Interviewer: The target is an IclR family transcriptional regulator from Gammaproteobacteria, possibly a single domain: MSETKYLSNQICRVLRLQKVLAGHENTGLTISEIATRLDTTASQILRDLANLQNEGFAERCPWDDNRWRLGAALAQISNRVRLHLDQAQLQLQQDITNYSKVF

The starting nanobody, numbered sequentially, is: EVQLQESGGGLVQAGGSLRLSCAASGRTSSIDIMGWFRQAPGKEREFVAEIIIDDGSTYYADSVKGRFTISRDNAKNTVYLQMNSLKPEDTAVYYCAALILRGDFSEYWGQGTQVTVSS

Backbone model:
Amino acid sequence: MSETKYLSNQICRVLRLQKVLAGHENTGLTISEIATRLDTTASQILRDLANLQNEGFAERCPWDDNRWRLGAALAQISNRVRLHLDQAQLQLQQDITNYSKVF
Amino acid sequence: EVQLQESGGGLVQAGGSLRLSCAASGRTSSIDIMGWFRQAPGKEREFVAEIIIDDGSTYYADSVKGRFTISRDNAKNTVYLQMNSLKPEDTAVYYCAALILRGDFSEYWGQGTQVTVSS
């Protein structure tokens, strides 16, 4: 079994926190609910949320200041990837058309 | 700004009890979490207990579960740490902390109170 000394517990927890928030955009989760799901302290979750919030990956819910949800950043990244792949597919189809002519 | 003042530390025999208090003053209405940390000589500061101000949920380090209880006074900006069944390894300076995430993240710390448990 390989050594995992290059993995950061803090980074992994922050990434897992985003997965825990996913699907709760219209309800949100409290700090206590997040801490329970990640099996860690509320103070660690608050610190993780500070970092995610600073980068747009988490936010307090507009209807309940004690609840947290994903910020727009992940969806925006996904939308940019999809747009780029759609553009590449369109260019490929144009090339296929252009090169398919035979004399 | 938040100021924190700990009290209630002292010398106690193993198996005894102490109750620590932490009074918060200043802009206390936006505090998200209050808690206790401790630092023994030559060791890193470690988490002991915390309470979420919103819903009163509490969390404890494994080493103190079942022996320590954190609580909050609703009428005062004060949290308490009831320490029962004290052991020599509980000897440390105990620090109160207040954590606030309102825009920026802020940590406020007390000056600490000494707890010494003799065998």
């Amino acid at each position: 079994m390989s050594e995992t000394k290059y993995l950061s517990n803090q980074i992994c927890r922050v990434l897992r926190l985003q997965k825990v928030l996913a699907g709760h955009e219209n309800t949100g989760l409290t700090i206590s609910e997040i801490a329970t799901r990640l099996d860690t302290t509320a103070s660690q979750i608050l610190r993780d949320l500070a970092n995610l919030q600073n980068e747009g990956f988490a936010e307090r819910c507009p209807w309940d200041d004690n609840r947290w949800r994903l910020g727009a950043a992940l969806a925006q990244i996904s939308n940019r990837v999809r747009l780029h792949l759609d553009q590449a597919q369109l260019q490929l189809q144009q090339d296929i058309t252009n090169y398919s002519k035979v004399f | 700004e938040v100021q924190l003042q700990e009290s209630g530390g002292g010398l106690v025999q193993a198996g005894g009890s102490l109750r620590l208090s932490c009074a918060a003053s200043g802009r206390t209405s936006s505090i998200d979490i209050m808690g206790w940390f401790r630092q023994a000589p030559g060791k890193e500061r470690e988490f002991v207990a915390e309470i979420i101000i919103d819903d009163g949920s509490t969390y404890y380090a494994d080493s103190v579960k079942g022996r320590f209880t954190i609580s909050r006074d609703n009428a005062k900006n004060t949290v308490y740490l009831q320490m029962n069944s004290l052991k020599p390894e509980d000897t440390a300076v105990y620090y109160c902390a207040a954590l606030i995430l309102r825009g920026d993240f802020s940590e406020y710390w007390g000056q600490g109170t000494q707890v010494t448990v003799s065998s």

Where do they meet?

Designer: Mainly along the target's helix bearing A42, S43, L46, R47, A50 and Q53, flanked by S32, strand residues R60 and W68, and loop residues D65 and N66. All structures and binding outcomes here are computed, not measured. Each step is compared with the reference, the best design so far.

Interviewer: The first step pairs D32T with L101I. What do the original residues touch?

Designer: D32 in CDR1 contacts the target's L46 and forms a salt bridge with R60. L101 in CDR3 nestles against L46, L49, A50 and W68, its backbone hydrogen-bonding to R60. Predicted affinity falls, and no reliable pose emerges. Either the lost charge or the altered branching could be responsible.

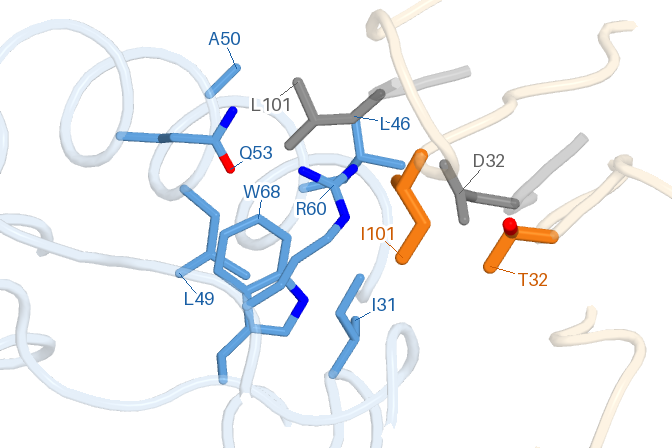
L101I and D32T near the target's L46, R60 and W68, with old side chains gray, new ones orange and target residues blue. These views use one predicted model apiece and draw its polar contacts as dashes; the text goes by what most predictions agree on, which may be fewer bonds.

Interviewer: What about L101F alone, at that same hydrophobic patch?

Designer: It is a poorer predicted binder, with an uncertain placement. Both leucine replacements are hydrophobic, so shape probably matters here.

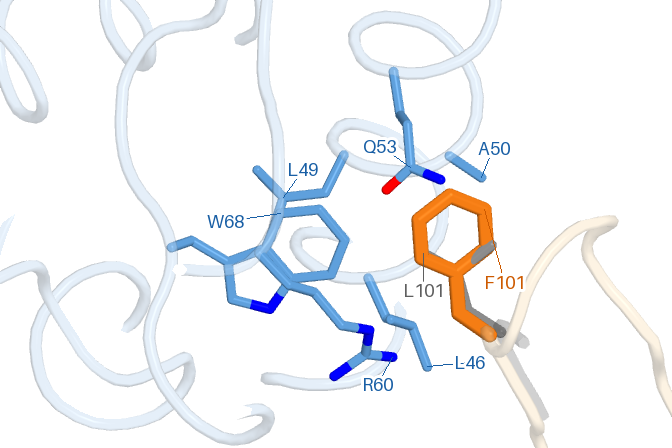
L101F beside the target's L46, L49, A50 and W68.

Interviewer: And D55H in CDR2?

Designer: D55 hydrogen-bonds to the target's S32. With histidine, predicted affinity drops sharply and the model finds no convincing pose. A short carboxylate may meet that serine in a way a ring cannot.

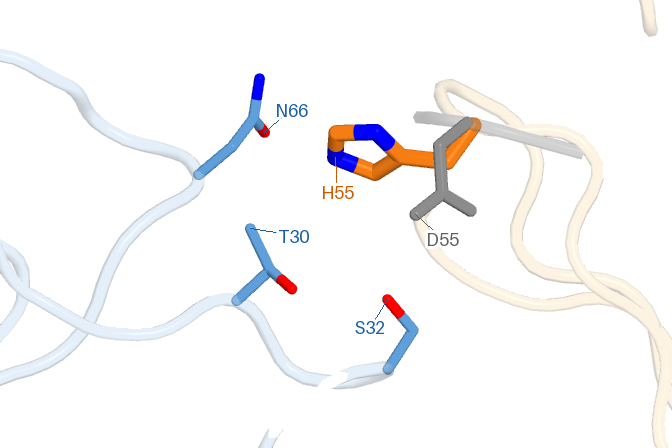
D55H overlaid on the earlier pose, near the target's T30, S32 and N66.

Interviewer: What happens with I52S and L99Q?

Designer: I52 in CDR2 rests against the target's I31, S32 and A42, and L99 in CDR3 against S43. The variant ranks far lower and lacks a dependable pose. Both replacements put polar groups in place of hydrocarbon packing, a plausible cost, though their effects cannot be separated.

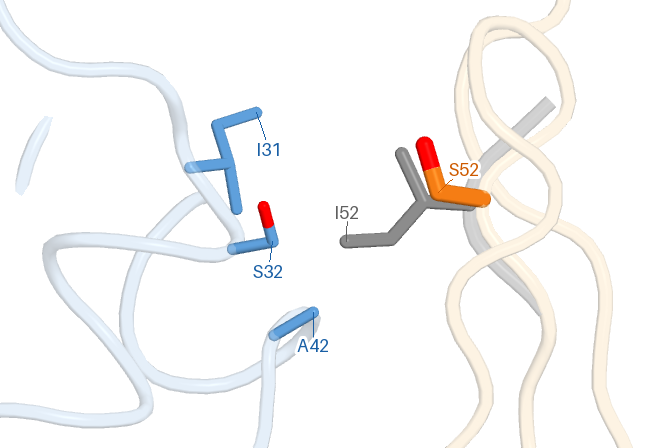
I52S superimposed on the earlier pose, by the target's I31, S32 and A42.

Interviewer: How does G103P in CDR3 fare?

Designer: The glycine's backbone hydrogen-bonds to the target's Q53. Predicted affinity rises, making this the reference. Proline keeps that bond, and the binder's R102 gains one to the target's N66. The ring may hold the loop in a suitable shape.

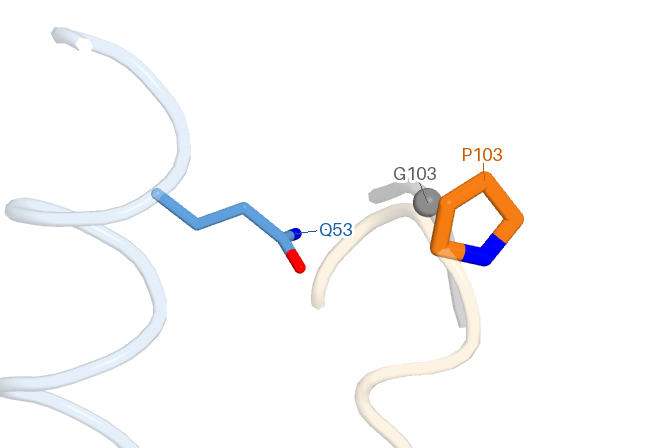
G103P next to the target's Q53.

Interviewer: Suppose D55E comes with F105D?

Designer: D55 bonds to the target's S32, while F105 in CDR3 lies across L46, R47 and A50. The pair is predicted to be strongly deleterious, leaving the pose unresolved. Glutamate may overreach the serine, or aspartate may sit badly on a largely nonpolar surface.

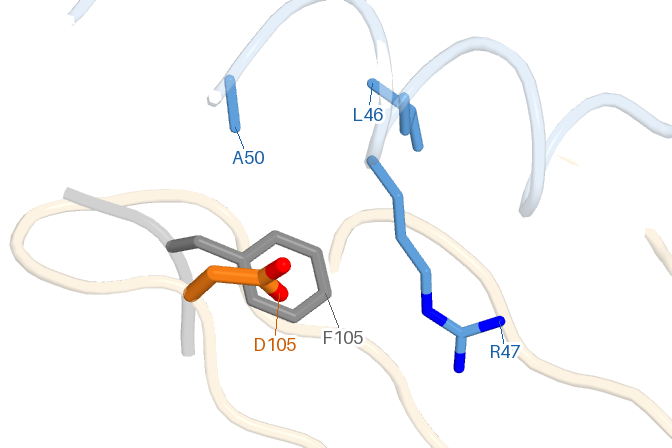
F105D by the target's L46, R47 and A50.

Interviewer: And I52V with F105L?

Designer: I52 contacts the target's I31, S32 and A42, and F105 covers L46, R47 and A50. Predicted affinity increases, and both replacements join the reference. L105 keeps the ring's partners, whereas V52 only grazes S32 and A42. The binder's Y59 now reaches T41 and L99 reaches L46, though E50 loses its packing against A42 and R102 its bond to N66. Smaller hydrophobic side chains may let the surfaces settle together, but neither replacement can take sole credit.

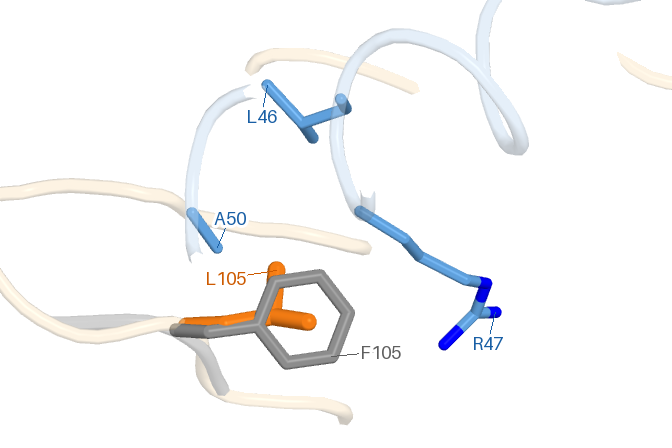
F105L against the target's L46, R47 and A50.

Interviewer: What does D32I do by itself?

Designer: The aspartate touches the target's L46 and pairs with R60. This variant ranks lower. Isoleucine still meets L46, but the salt bridge is gone, and the binder's L101 loses L49. As with the earlier threonine, the missing negative charge is a likely factor.

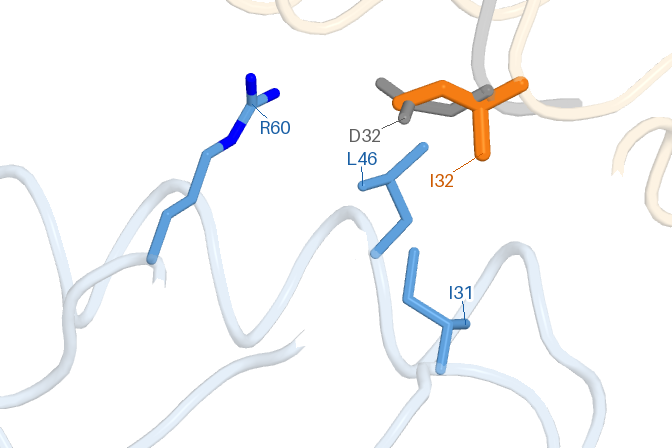
D32I near the target's I31, L46 and R60.

Interviewer: How about R102Q with L105M?

Designer: R102 in CDR3 lies against the target's R60, despite their like charges, and forms a salt bridge with D65. L105 covers L46, R47 and A50. The result is a much poorer predicted binder. M105 keeps those contacts and Q102 still touches R60, but the salt bridge disappears. So do L101's contact with L49 and the loop's backbone bonds to R60 and Q53, suggesting that CDR3 sits less snugly.

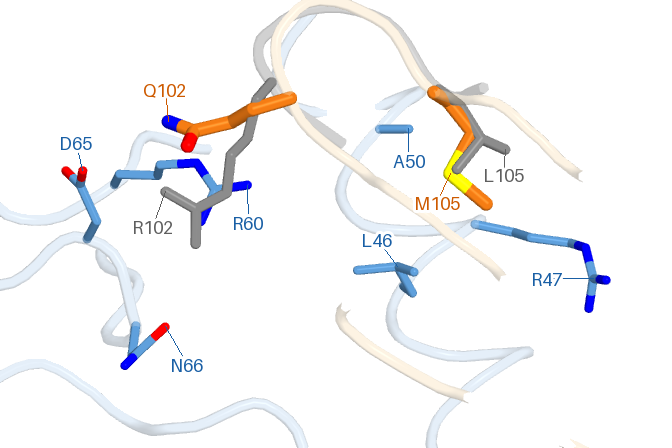
L105M and R102Q among the target's L46, R47, A50, R60, D65 and N66.

Interviewer: And R102D with L105K, replacing those same residues?

Designer: Predicted affinity decreases steeply. Neither new residue holds a lasting target contact, and the same neighboring CDR3 contacts vanish. The charges might complement the target's R60 in one case, but aspartate could also be repelled by D65, and lysine by R47.

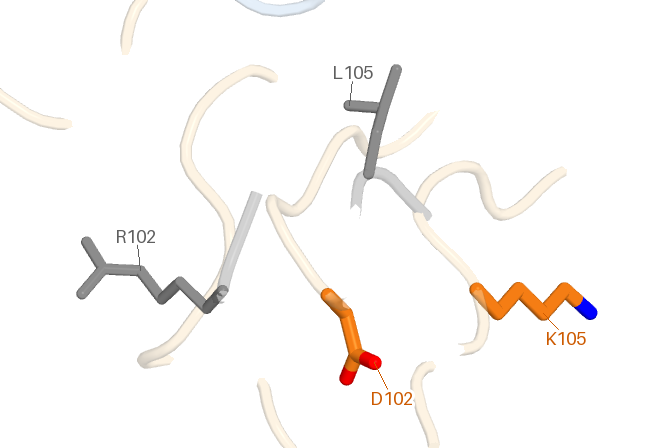
L105K and R102D with the old binder overlaid on the new pose, and no target residue close enough to draw.

Interviewer: What do E50L and E107Q change?

Designer: E50 in CDR2 hydrogen-bonds to the backbone of the target's A42 and S43, and to the S43 side chain. E107 in CDR3 forms a salt bridge with R47. The design ranks far lower, without a trustworthy pose. Leucine cannot make those hydrogen bonds, and glutamine lacks the charge, so either could contribute.

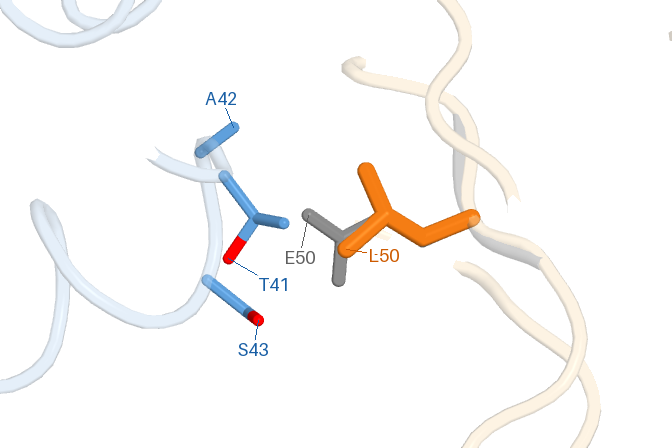
E50L placed on the earlier pose, beside the target's T41, A42 and S43.

Interviewer: And E50S alone, facing that same A42 and S43?

Designer: Predicted affinity falls a long way, and the placement is again uncertain. Backbone NH groups at the start of a helix welcome a carboxylate, and serine is probably too short, as well as uncharged, to substitute.

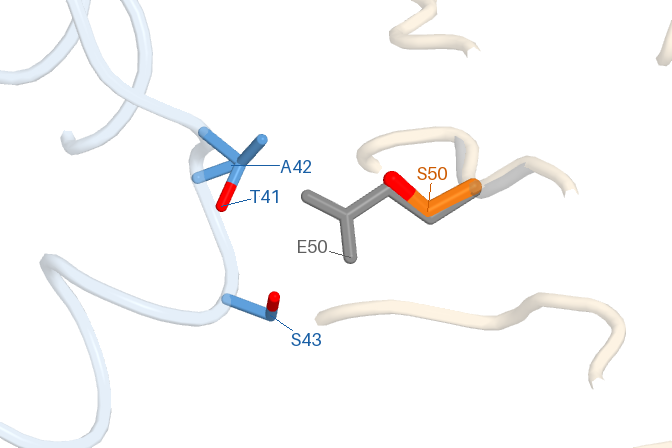
E50S set on the earlier pose, near the target's T41, A42 and S43.

Interviewer: What about I33F in CDR1?

Designer: I33 sits against the target's A42, S43 and L46. Phenylalanine is predicted to be highly deleterious, and no clear pose forms. The ring may be too bulky so close to the helix.

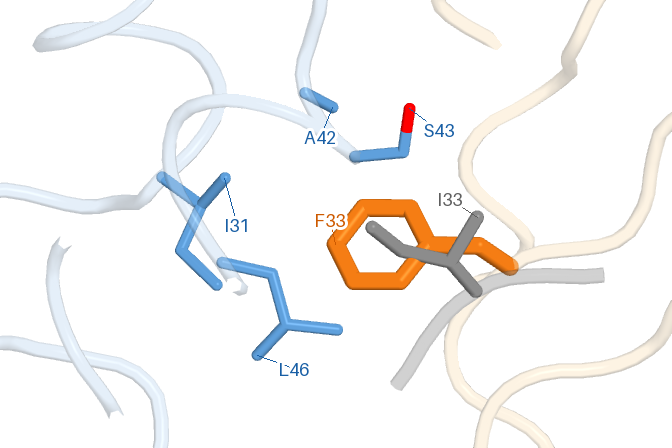
I33F by the target's I31, A42, S43 and L46.

Interviewer: Take D54T with Y59E, both in CDR2.

Designer: D54 touches and hydrogen-bonds to the target's N66, and Y59 spreads over A35, T41 and A42. Predicted affinity decreases. T54 touches N66 without the bond, E59 merely brushes T41, and the binder's E50 loses its packing against S43. Losing the tyrosine's broad surface is a plausible cause, though it is not isolated.

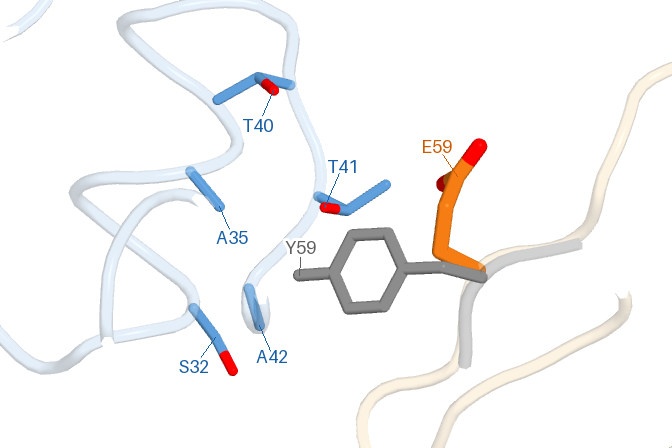
Y59E near the target's A35, T41 and A42.

Interviewer: And E50K with Y59L?

Designer: E50 bonds to the target's A42 and S43, beside Y59's patch of A35, T41 and A42. This is a far poorer predicted binder, with no settled pose. A positive charge should suit the start of a helix badly, and leucine offers less surface than tyrosine.

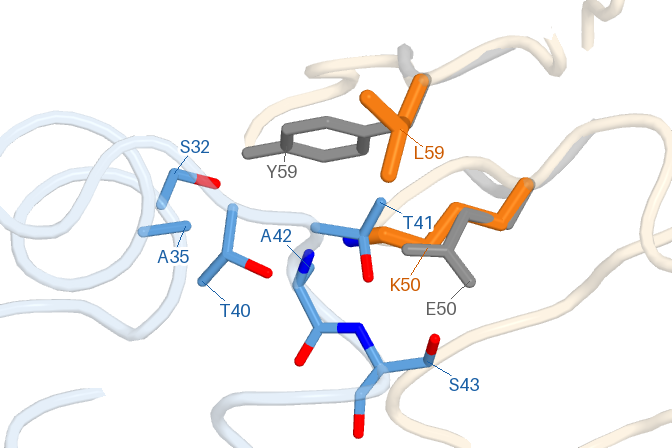
E50K and Y59L overlaid on the earlier pose, around the target's A35, T41, A42 and S43.

Interviewer: What comes of I33V with D54S?

Designer: I33 contacts the target's A42, S43 and L46, and D54 bonds to N66. The variant ranks higher and becomes the reference. V33 lightly touches those same residues and I31, S54 meets N66 without a hydrogen bond, and the binder's V52 gains contact with I31. Less bulk may allow a closer fit, but the contacts do not clearly explain the gain.

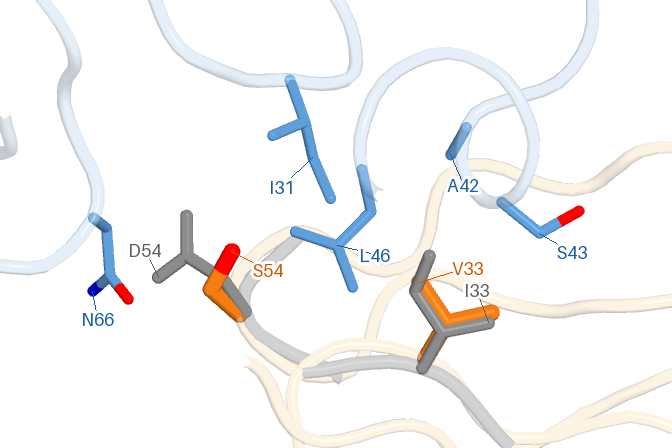
I33V and D54S among the target's I31, A42, S43, L46 and N66.

Interviewer: Which design is best overall?

Designer: That one, carrying I33V, I52V, D54S, G103P and F105L. It has a confidently modelled interface and ranks far above the start: EVQLQESGGGLVQAGGSLRLSCAASGRTSSIDVMGWFRQAPGKEREFVAEIVISDGSTYYADSVKGRFTISRDNAKNTVYLQMNSLKPEDTAVYYCAALILRPDLSEYWGQGTQVTVSS

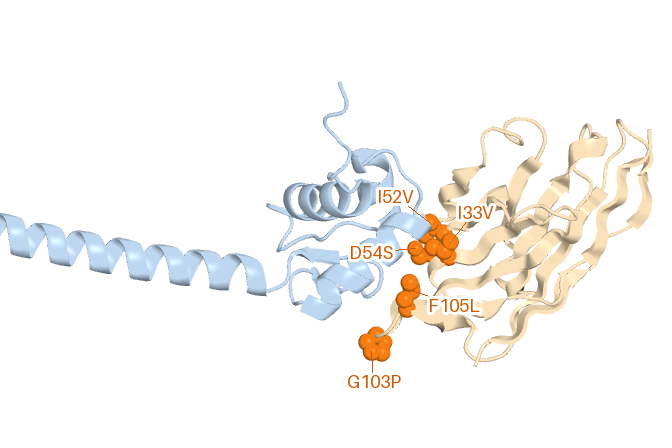
The final complex, with the target pale blue, the binder pale orange and side chains that differ from the start as orange spheres.

Interviewer: So what does this target want from a binder?

Designer: The predictions favor glutamate at binder position 50 for the target's A42 and S43, aspartate at 32 for R60, and aspartate at 55 for S32. They favor leucine at 101 on the patch around L46 and W68, and proline at 103 by Q53.

On evidence from paired replacements only, they favor keeping R102 for the target's D65, E107 for R47, and Y59 and L99 for packing. Likewise, they favor modest hydrophobic side chains at 33, 52 and 105, while the hydrogen bond from 54 appears dispensable.

They argue against aromatic rings at 33 or 101, charges at 105, and removing the carboxylates at 32, 50 or 55.